Scientist: The target is a pectinesterase inhibitor domain-containing protein from Zingiberales: MKPLLYLYLAIFLSAPYAVPAAVQQQTCGSPATVEDACKAVVDTEPAVAYDFCVSSLGAATSLVKPSDLHELAATAVRLAVSHATATESKIEELMDLEDDATVKSCFNTCLDVYSDAADRLRNALDNLSARLYQKAMAQLDGAMDAPDKCEEAFKEAKGSFPLASMDKDFGRLASIAHGIIVSIE

The starting design is a 70-residue minibinder: DLEEEMKKKLEVIKDSDNKELFLEAVAIYALLLLSLKSGDLDYEEAMKLFEEHMEEIEEAIEEAKRRRRR

The two are predicted to dock like this:
Amino acid sequence: MKPLLYLYLAIFLSAPYAVPAAVQQQTCGSPATVEDACKAVVDTEPAVAYDFCVSSLGAATSLVKPSDLHELAATAVRLAVSHATATESKIEELMDLEDDATVKSCFNTCLDVYSDAADRLRNALDNLSARLYQKAMAQLDGAMDAPDKCEEAFKEAKGSFPLASMDKDFGRLASIAHGIIVSIE
Amino acid sequence: DLEEEMKKKLEVIKDSDNKELFLEAVAIYALLLLSLKSGDLDYEEAMKLFEEHMEEIEEAIEEAKRRRRR
């Protein structure tokens, strides 16, 4: 009874543990640098999910691999700039389709907000090239306010917020860039 | 095939030897692929953005060439 029970428990407790979570989270040959950077980012940026960070930086580094965290930070800022300009274009399209003057005014406010965010991100990229990391982070902090400012403008309008997904993604992309720079400092 | 068309444009920009403009174009490419897969943008929105940004980048490359010849 007891010897068979120990053997049975040892077999049962050692049953094929198909996948330890910590070991198998390598995505499609993604560089270890992206995964390591994203682990650091999620420790300092609570709005950023690990999978979103790896997916976003993985796409942005698929054609040109950065040599260090400095180049990865610049890549993340460029990705955020591209999202801000895509958001501006989306706002312009939705505004052109809109007939309600109050809702058009909300879109125009969001357009100004994201135009300022894009300018701040371009300044952050210049600051990075000069290795002025504190100045780059200050510009990123300013740009990261854009989703909340745009959503605030729409709280006075009726209906659902039409930019919720793009706002969320922009905020997370800017936070990824910020978190990478924190890892350099 | 949108991805293949974008890659062809990127190779033309890569051959221009302007590293900063090429990295900007790569970031636009990566964003548009992510936005299509997430559904944030549809095909027409993504193509419009891609063409607009690539035209701006190509103009910047040509302007840099003119400045060298002056």

Where does it sit?

Colleague: The binder's second helix lies across a largely helical site. Its Phe22, Leu23, Val26 and Tyr29 cover the target's loop residues Leu63 and Val64, while Ala27 rests against target Arg78 and Ala30 against target Ala59 and Ala60. The third helix forms salt bridges with target Lys90 and Glu93. All these structures and binding outcomes are computer predictions, not measurements.

Scientist: What does Glu20Asp/Glu45Lys do to the binder?

Colleague: Predicted affinity decreases. Asp20 keeps the salt bridge to target Arg78, but Lys45 loses the bridge and packing with target Lys90, and the binder shifts. The charge reversal is a plausible cause, though the mutations aren't separated.

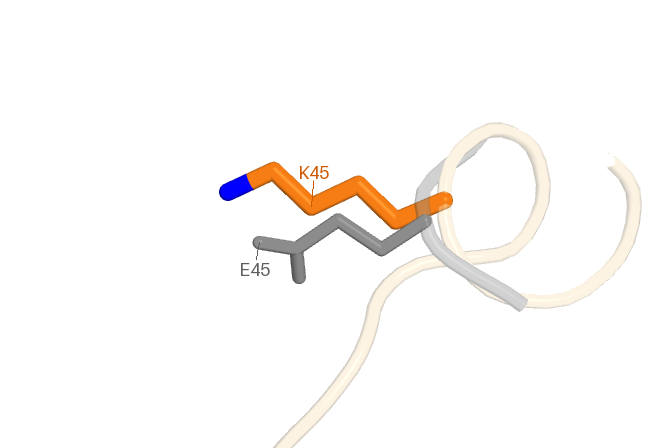
Glu45Lys, with the old binder overlaid on the new pose, the old side chain gray and the new orange; target residues, blue in other close-ups, are too distant to appear. Dashes in these pictures mark polar contacts in a single prediction; the text follows the consensus of the predictions, so the two can differ.

Scientist: And Leu34Gln/Lys48Arg?

Colleague: It ranks worse than the start. Gln34 hydrogen-bonds to target Ser56 but gives up leucine's contact with target Ala59, while Arg48 loses the salt bridge to target Glu93. New packing elsewhere apparently doesn't compensate.

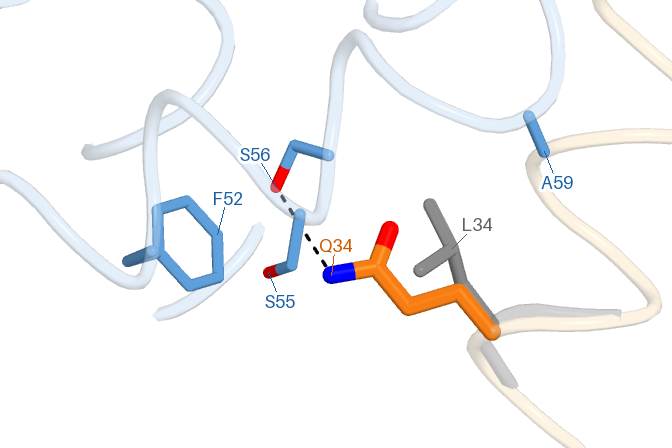
Leu34Gln beside target Phe52, Ser55, Ser56 and Ala59.

Scientist: What about Asp40Glu, in the binder's loop?

Colleague: That is a predicted loss. Both acids hydrogen-bond to target Ser165 and sit near the like charge of target Asp169. Packing against target Met166 disappears, though that may not be the explanation.

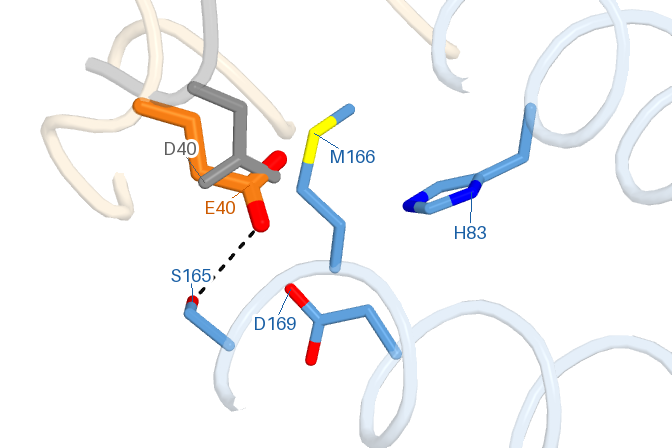
Asp40Glu with target His83, Ser165, Met166 and Asp169.

Scientist: How does Leu31Phe fare, on the second helix?

Colleague: Predicted affinity increases, making this the current lead. The ring keeps leucine's contacts with target Ser82 and His83 and reaches target Ala86, while binder Leu34 picks up target Leu79. Broader nonpolar coverage probably helps.

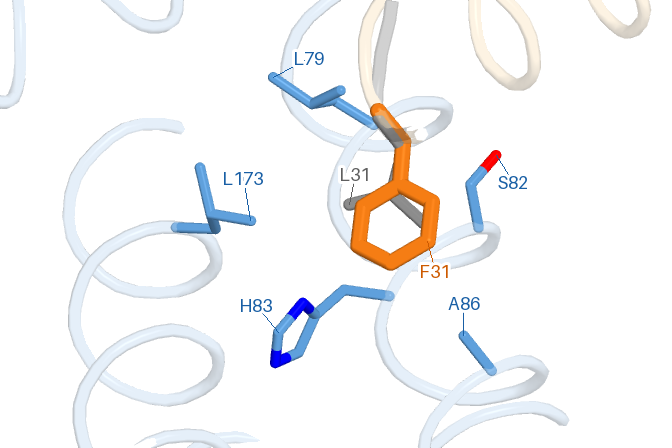
Leu31Phe among target Leu79, Ser82, His83, Ala86 and Leu173.

Scientist: From that lead, what does Val26Ile/Phe31Leu do?

Colleague: The mutant ranks worse. Ile26 settles against target Val64, which valine only grazes, but restoring Leu31 gives up target Ala86. That fits the preference for phenylalanine over leucine, leaving Ile26's own effect unclear.

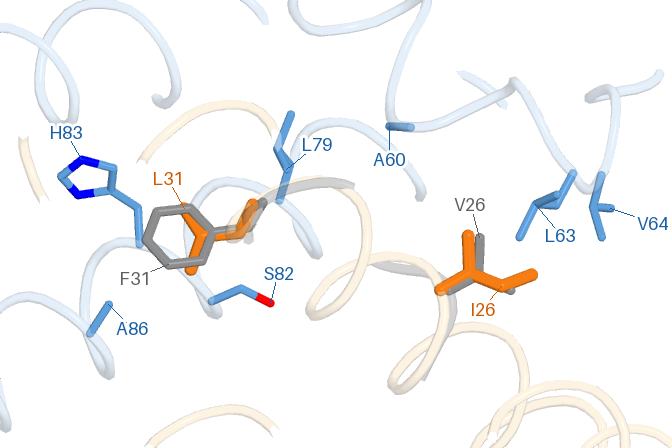
Val26Ile/Phe31Leu with target residues including Leu63, Val64, Ser82, His83 and Ala86.

Scientist: And Ala27Trp/Ile28Thr?

Colleague: It is a large predicted loss. In the current lead, Ala27 lies against target Arg78 and Ile28 skims target Ser82. The mutant can't be placed reliably, so its contacts are unknown. Tryptophan may be too bulky here, but Thr28 could also contribute.

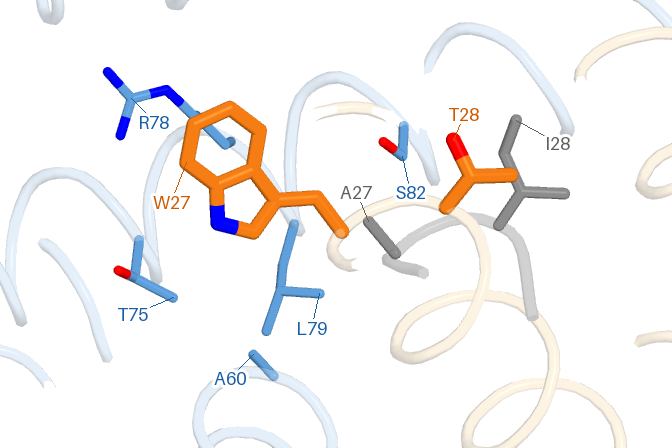
Ala27Trp/Ile28Thr with target Ala60, Thr75, Arg78, Leu79 and Ser82.

Scientist: What happens with Leu23Val?

Colleague: Predicted affinity decreases sharply. Leucine spans the target's Val64 and Arg78, whereas valine reaches only the arginine. Both are hydrophobic, so the length needed to cover both partners seems to matter.

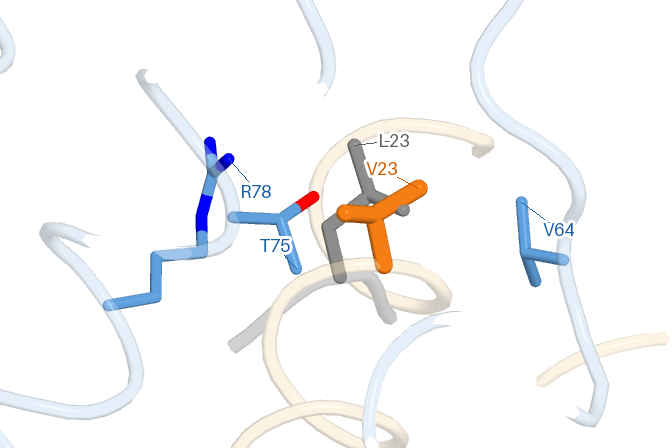
Leu23Val near target Val64, Thr75 and Arg78.

Scientist: And Ala27Thr/Tyr29His?

Colleague: It ranks far worse. Thr27 keeps target Arg78 and adds target Leu79, which binder Leu34 loses. His29 retains little of tyrosine's contact with target Leu63. Crowding at 27, poorer coverage at 29, or both could be responsible.

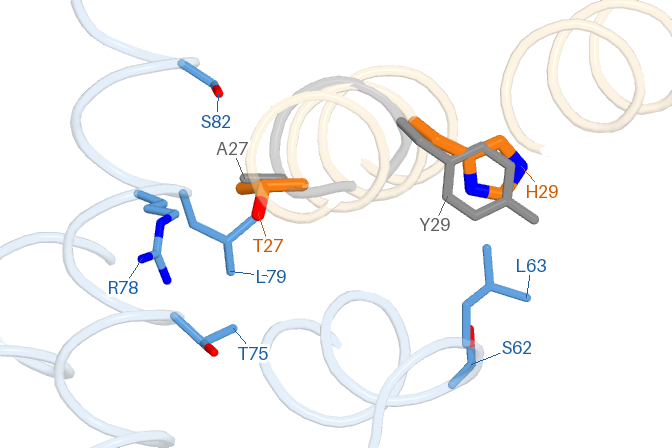
Ala27Thr/Tyr29His with target residues including Leu63, Arg78 and Leu79.

Scientist: What about Lys19Arg/His53Gln?

Colleague: The pair is expected to enhance affinity and joins Phe31 in the current lead. On the second helix, Arg19 brushes target Val64, where lysine has no lasting contact. On the third, Gln53 grazes target Thr85 as histidine does. Binder Ile28 gains a backbone hydrogen bond to target Ser82, which may help, but neither mutation can be credited alone.

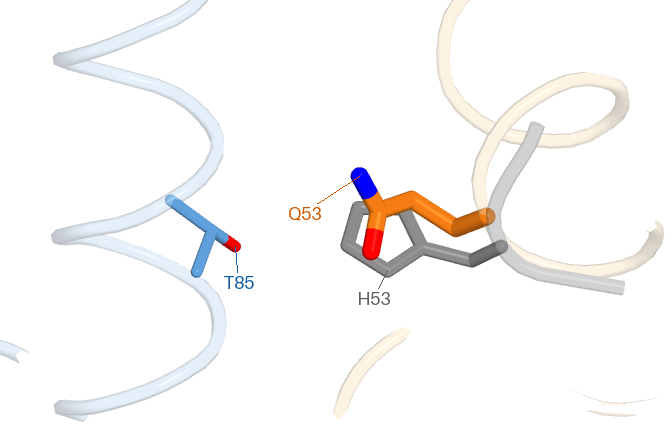
His53Gln beside target Thr85.

Scientist: How does Phe22Met/Leu23Lys compare?

Colleague: It is expected to reduce affinity greatly. Both positions lose target Val64, Lys23 puts a positive charge beside target Arg78, and binder Ile28 loses its hydrogen bond. Lost hydrophobic packing and repulsion probably combine.

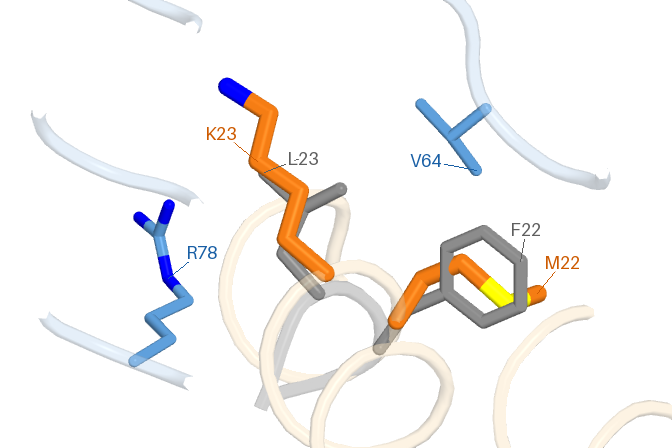
Phe22Met/Leu23Lys with target Val64 and Arg78.

Scientist: And Lys48Tyr, on the third helix?

Colleague: Predicted affinity is about unchanged, so the current lead stays. Tyrosine loses the salt bridge to target Glu93 and finds no stable replacement, suggesting that the bridge contributes little.

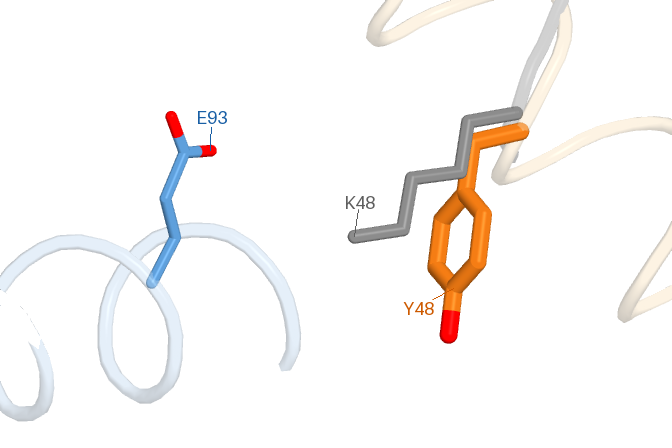
Lys48Tyr near target Glu93.

Scientist: What does Ala30Val do?

Colleague: It brings a large predicted loss. Valine keeps the target's Ala59 and Ala60 and adds its Leu79, but the binder shifts, and its Leu34 leaves target Ala59 and Leu79. The helices probably fit too closely here to accommodate a branched side chain.

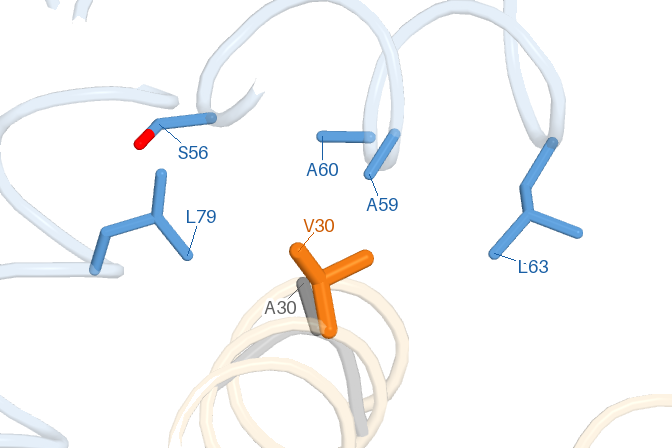
Ala30Val among target Ser56, Ala59, Ala60, Leu63 and Leu79.

Scientist: And Glu24Asp, on the second helix?

Colleague: It ranks about the same and isn't kept. Aspartate forms a salt bridge with target Arg78, which glutamate hardly reaches. Such surface pairs often yield little, because both charges must shed water.

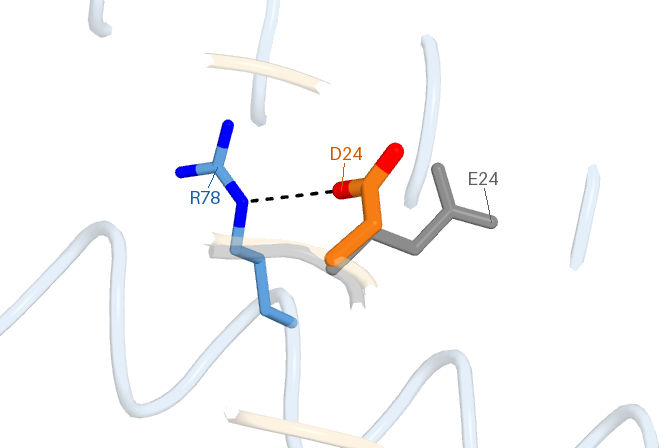
Glu24Asp beside target Arg78.

Scientist: What about Asp40Ser?

Colleague: There is essentially no predicted change, and Asp40 stays. Serine drops both the hydrogen bond to target Ser165 and the like-charge encounter with target Asp169. These may cancel, whereas the lower-ranking glutamate retains that charge on a longer side chain.

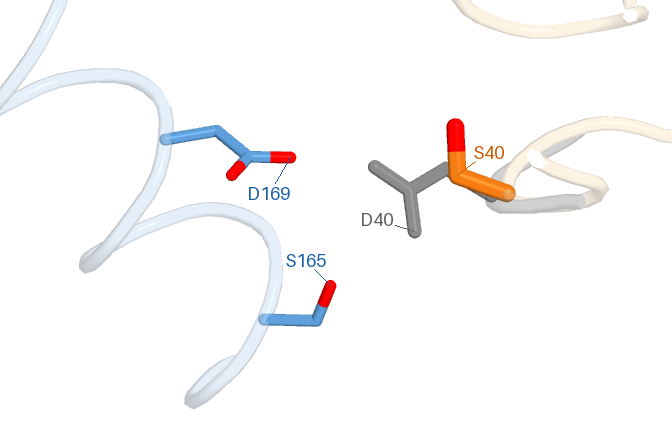
Asp40Ser with target Ser165 and Asp169.

Scientist: And Phe31Ile?

Colleague: That is a predicted gain and becomes the current lead. Isoleucine keeps the target's Ser82 and His83 and trades its Ala86 for Leu79, which binder Leu34 releases. Binder Ala27 also meets target Leu79, Gln53 settles against target Thr85, and Asp40 gains a backbone hydrogen bond to target Lys90. Since leucine is the same size as isoleucine yet ranks below phenylalanine, shape seems more important than bulk.

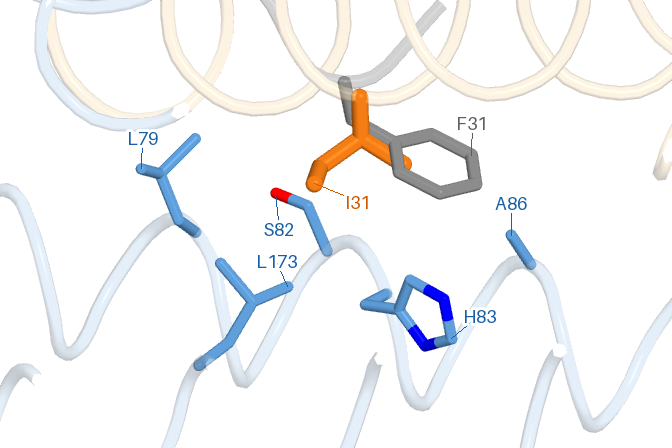
Phe31Ile among target Leu79, Ser82, His83, Ala86 and Leu173.

Scientist: What does Lys48Arg do alone?

Colleague: Predicted affinity holds roughly level, and lysine stays. Arginine preserves the salt bridge to target Glu93 here. That points toward Gln34 in the Leu34Gln/Lys48Arg loss, although the surrounding design differs.

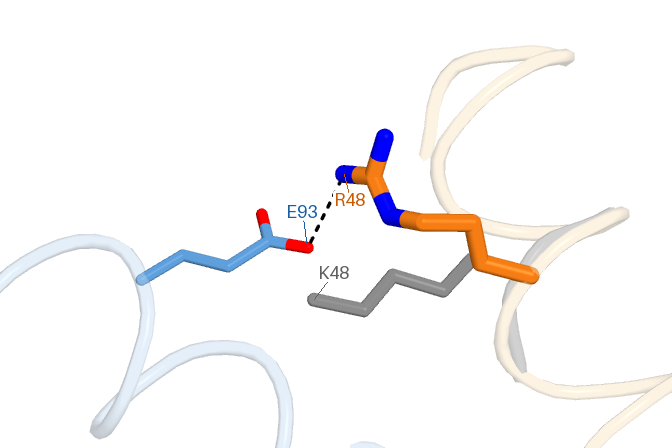
Lys48Arg beside target Glu93.

Scientist: And Lys7Glu/Lys48Glu?

Colleague: The mutant ranks about level and isn't carried forward. Position 7, on the first helix, loses a faint contact with target Leu63, and position 48 loses its bridge to target Glu93. Again, that bridge looks dispensable.

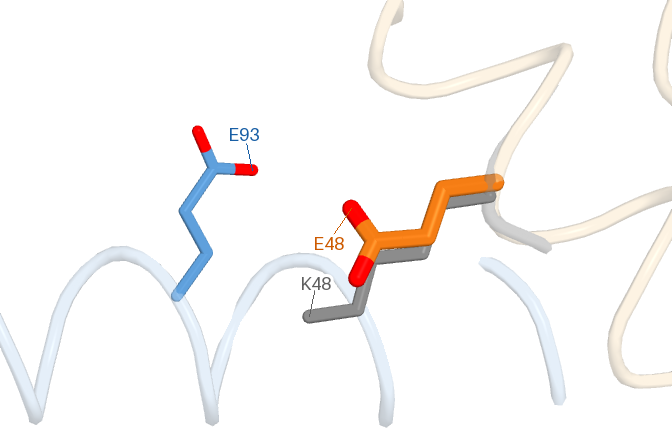
Lys48Glu near target Glu93.

Scientist: What about Leu34Ser?

Colleague: Little change in affinity is expected, so leucine remains. Serine gives up the packing against target Ser56 and Ala59, perhaps offset by binder Val26 meeting target Ala60 and binder Leu49 meeting target Ser89. Simply losing leucine is therefore an unconvincing explanation for the earlier Gln34 mutant.

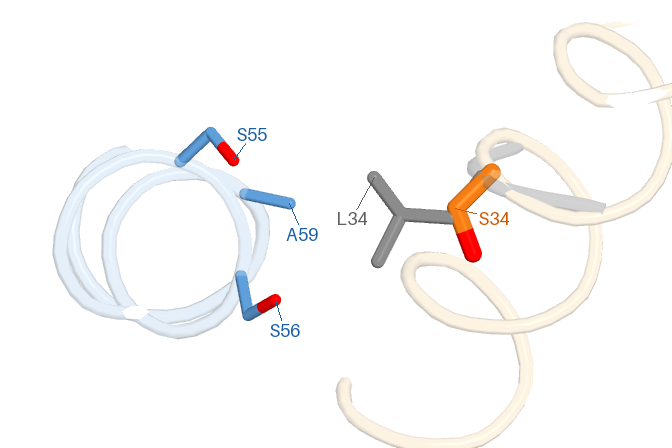
Leu34Ser with target Ser55, Ser56 and Ala59.

Scientist: Which design ranks best overall?

Colleague: The one carrying Lys19Arg/Leu31Ile/His53Gln relative to the start: DLEEEMKKKLEVIKDSDNRELFLEAVAIYAILLLSLKSGDLDYEEAMKLFEEQMEEIEEAIEEAKRRRRR

It ranks far better than the starting design and has a confidently predicted interface, in which Arg19 forms a salt bridge with target Glu71.

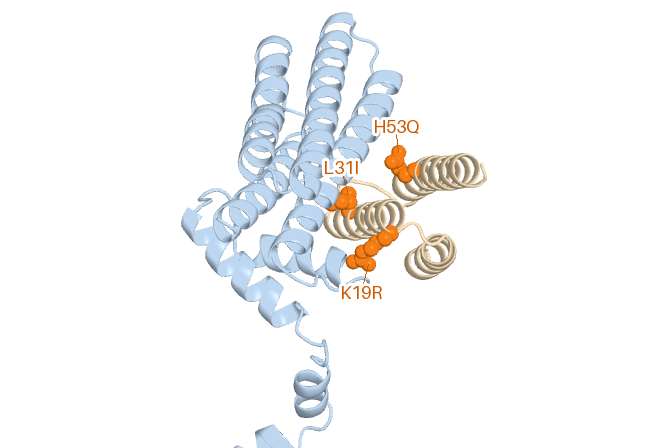
The final complex, with the target pale blue, the binder pale orange and side chains that differ from the start as orange spheres.

Scientist: So what does this target want from a binder?

Colleague: The predictions favor a closely fitted, largely hydrophobic second helix. That means leucine at 23 to span target Val64 and Arg78, a small alanine at 30 against target Ala59 and Ala60, and isoleucine at 31 against target Leu79, Ser82 and His83. With evidence only from paired mutations, they also favor alanine at 27, Phe22 and Tyr29 over the target's loop, Glu45 facing target Lys90, and Arg19 together with Gln53.

Binder position 48 is tolerant, and serine is accepted at 34 or 40. The predictions argue against glutamate at 40, a shorter side chain at 23 and extra bulk at 30, and probably against bulk at 27 or positive charges facing target Arg78 and Lys90.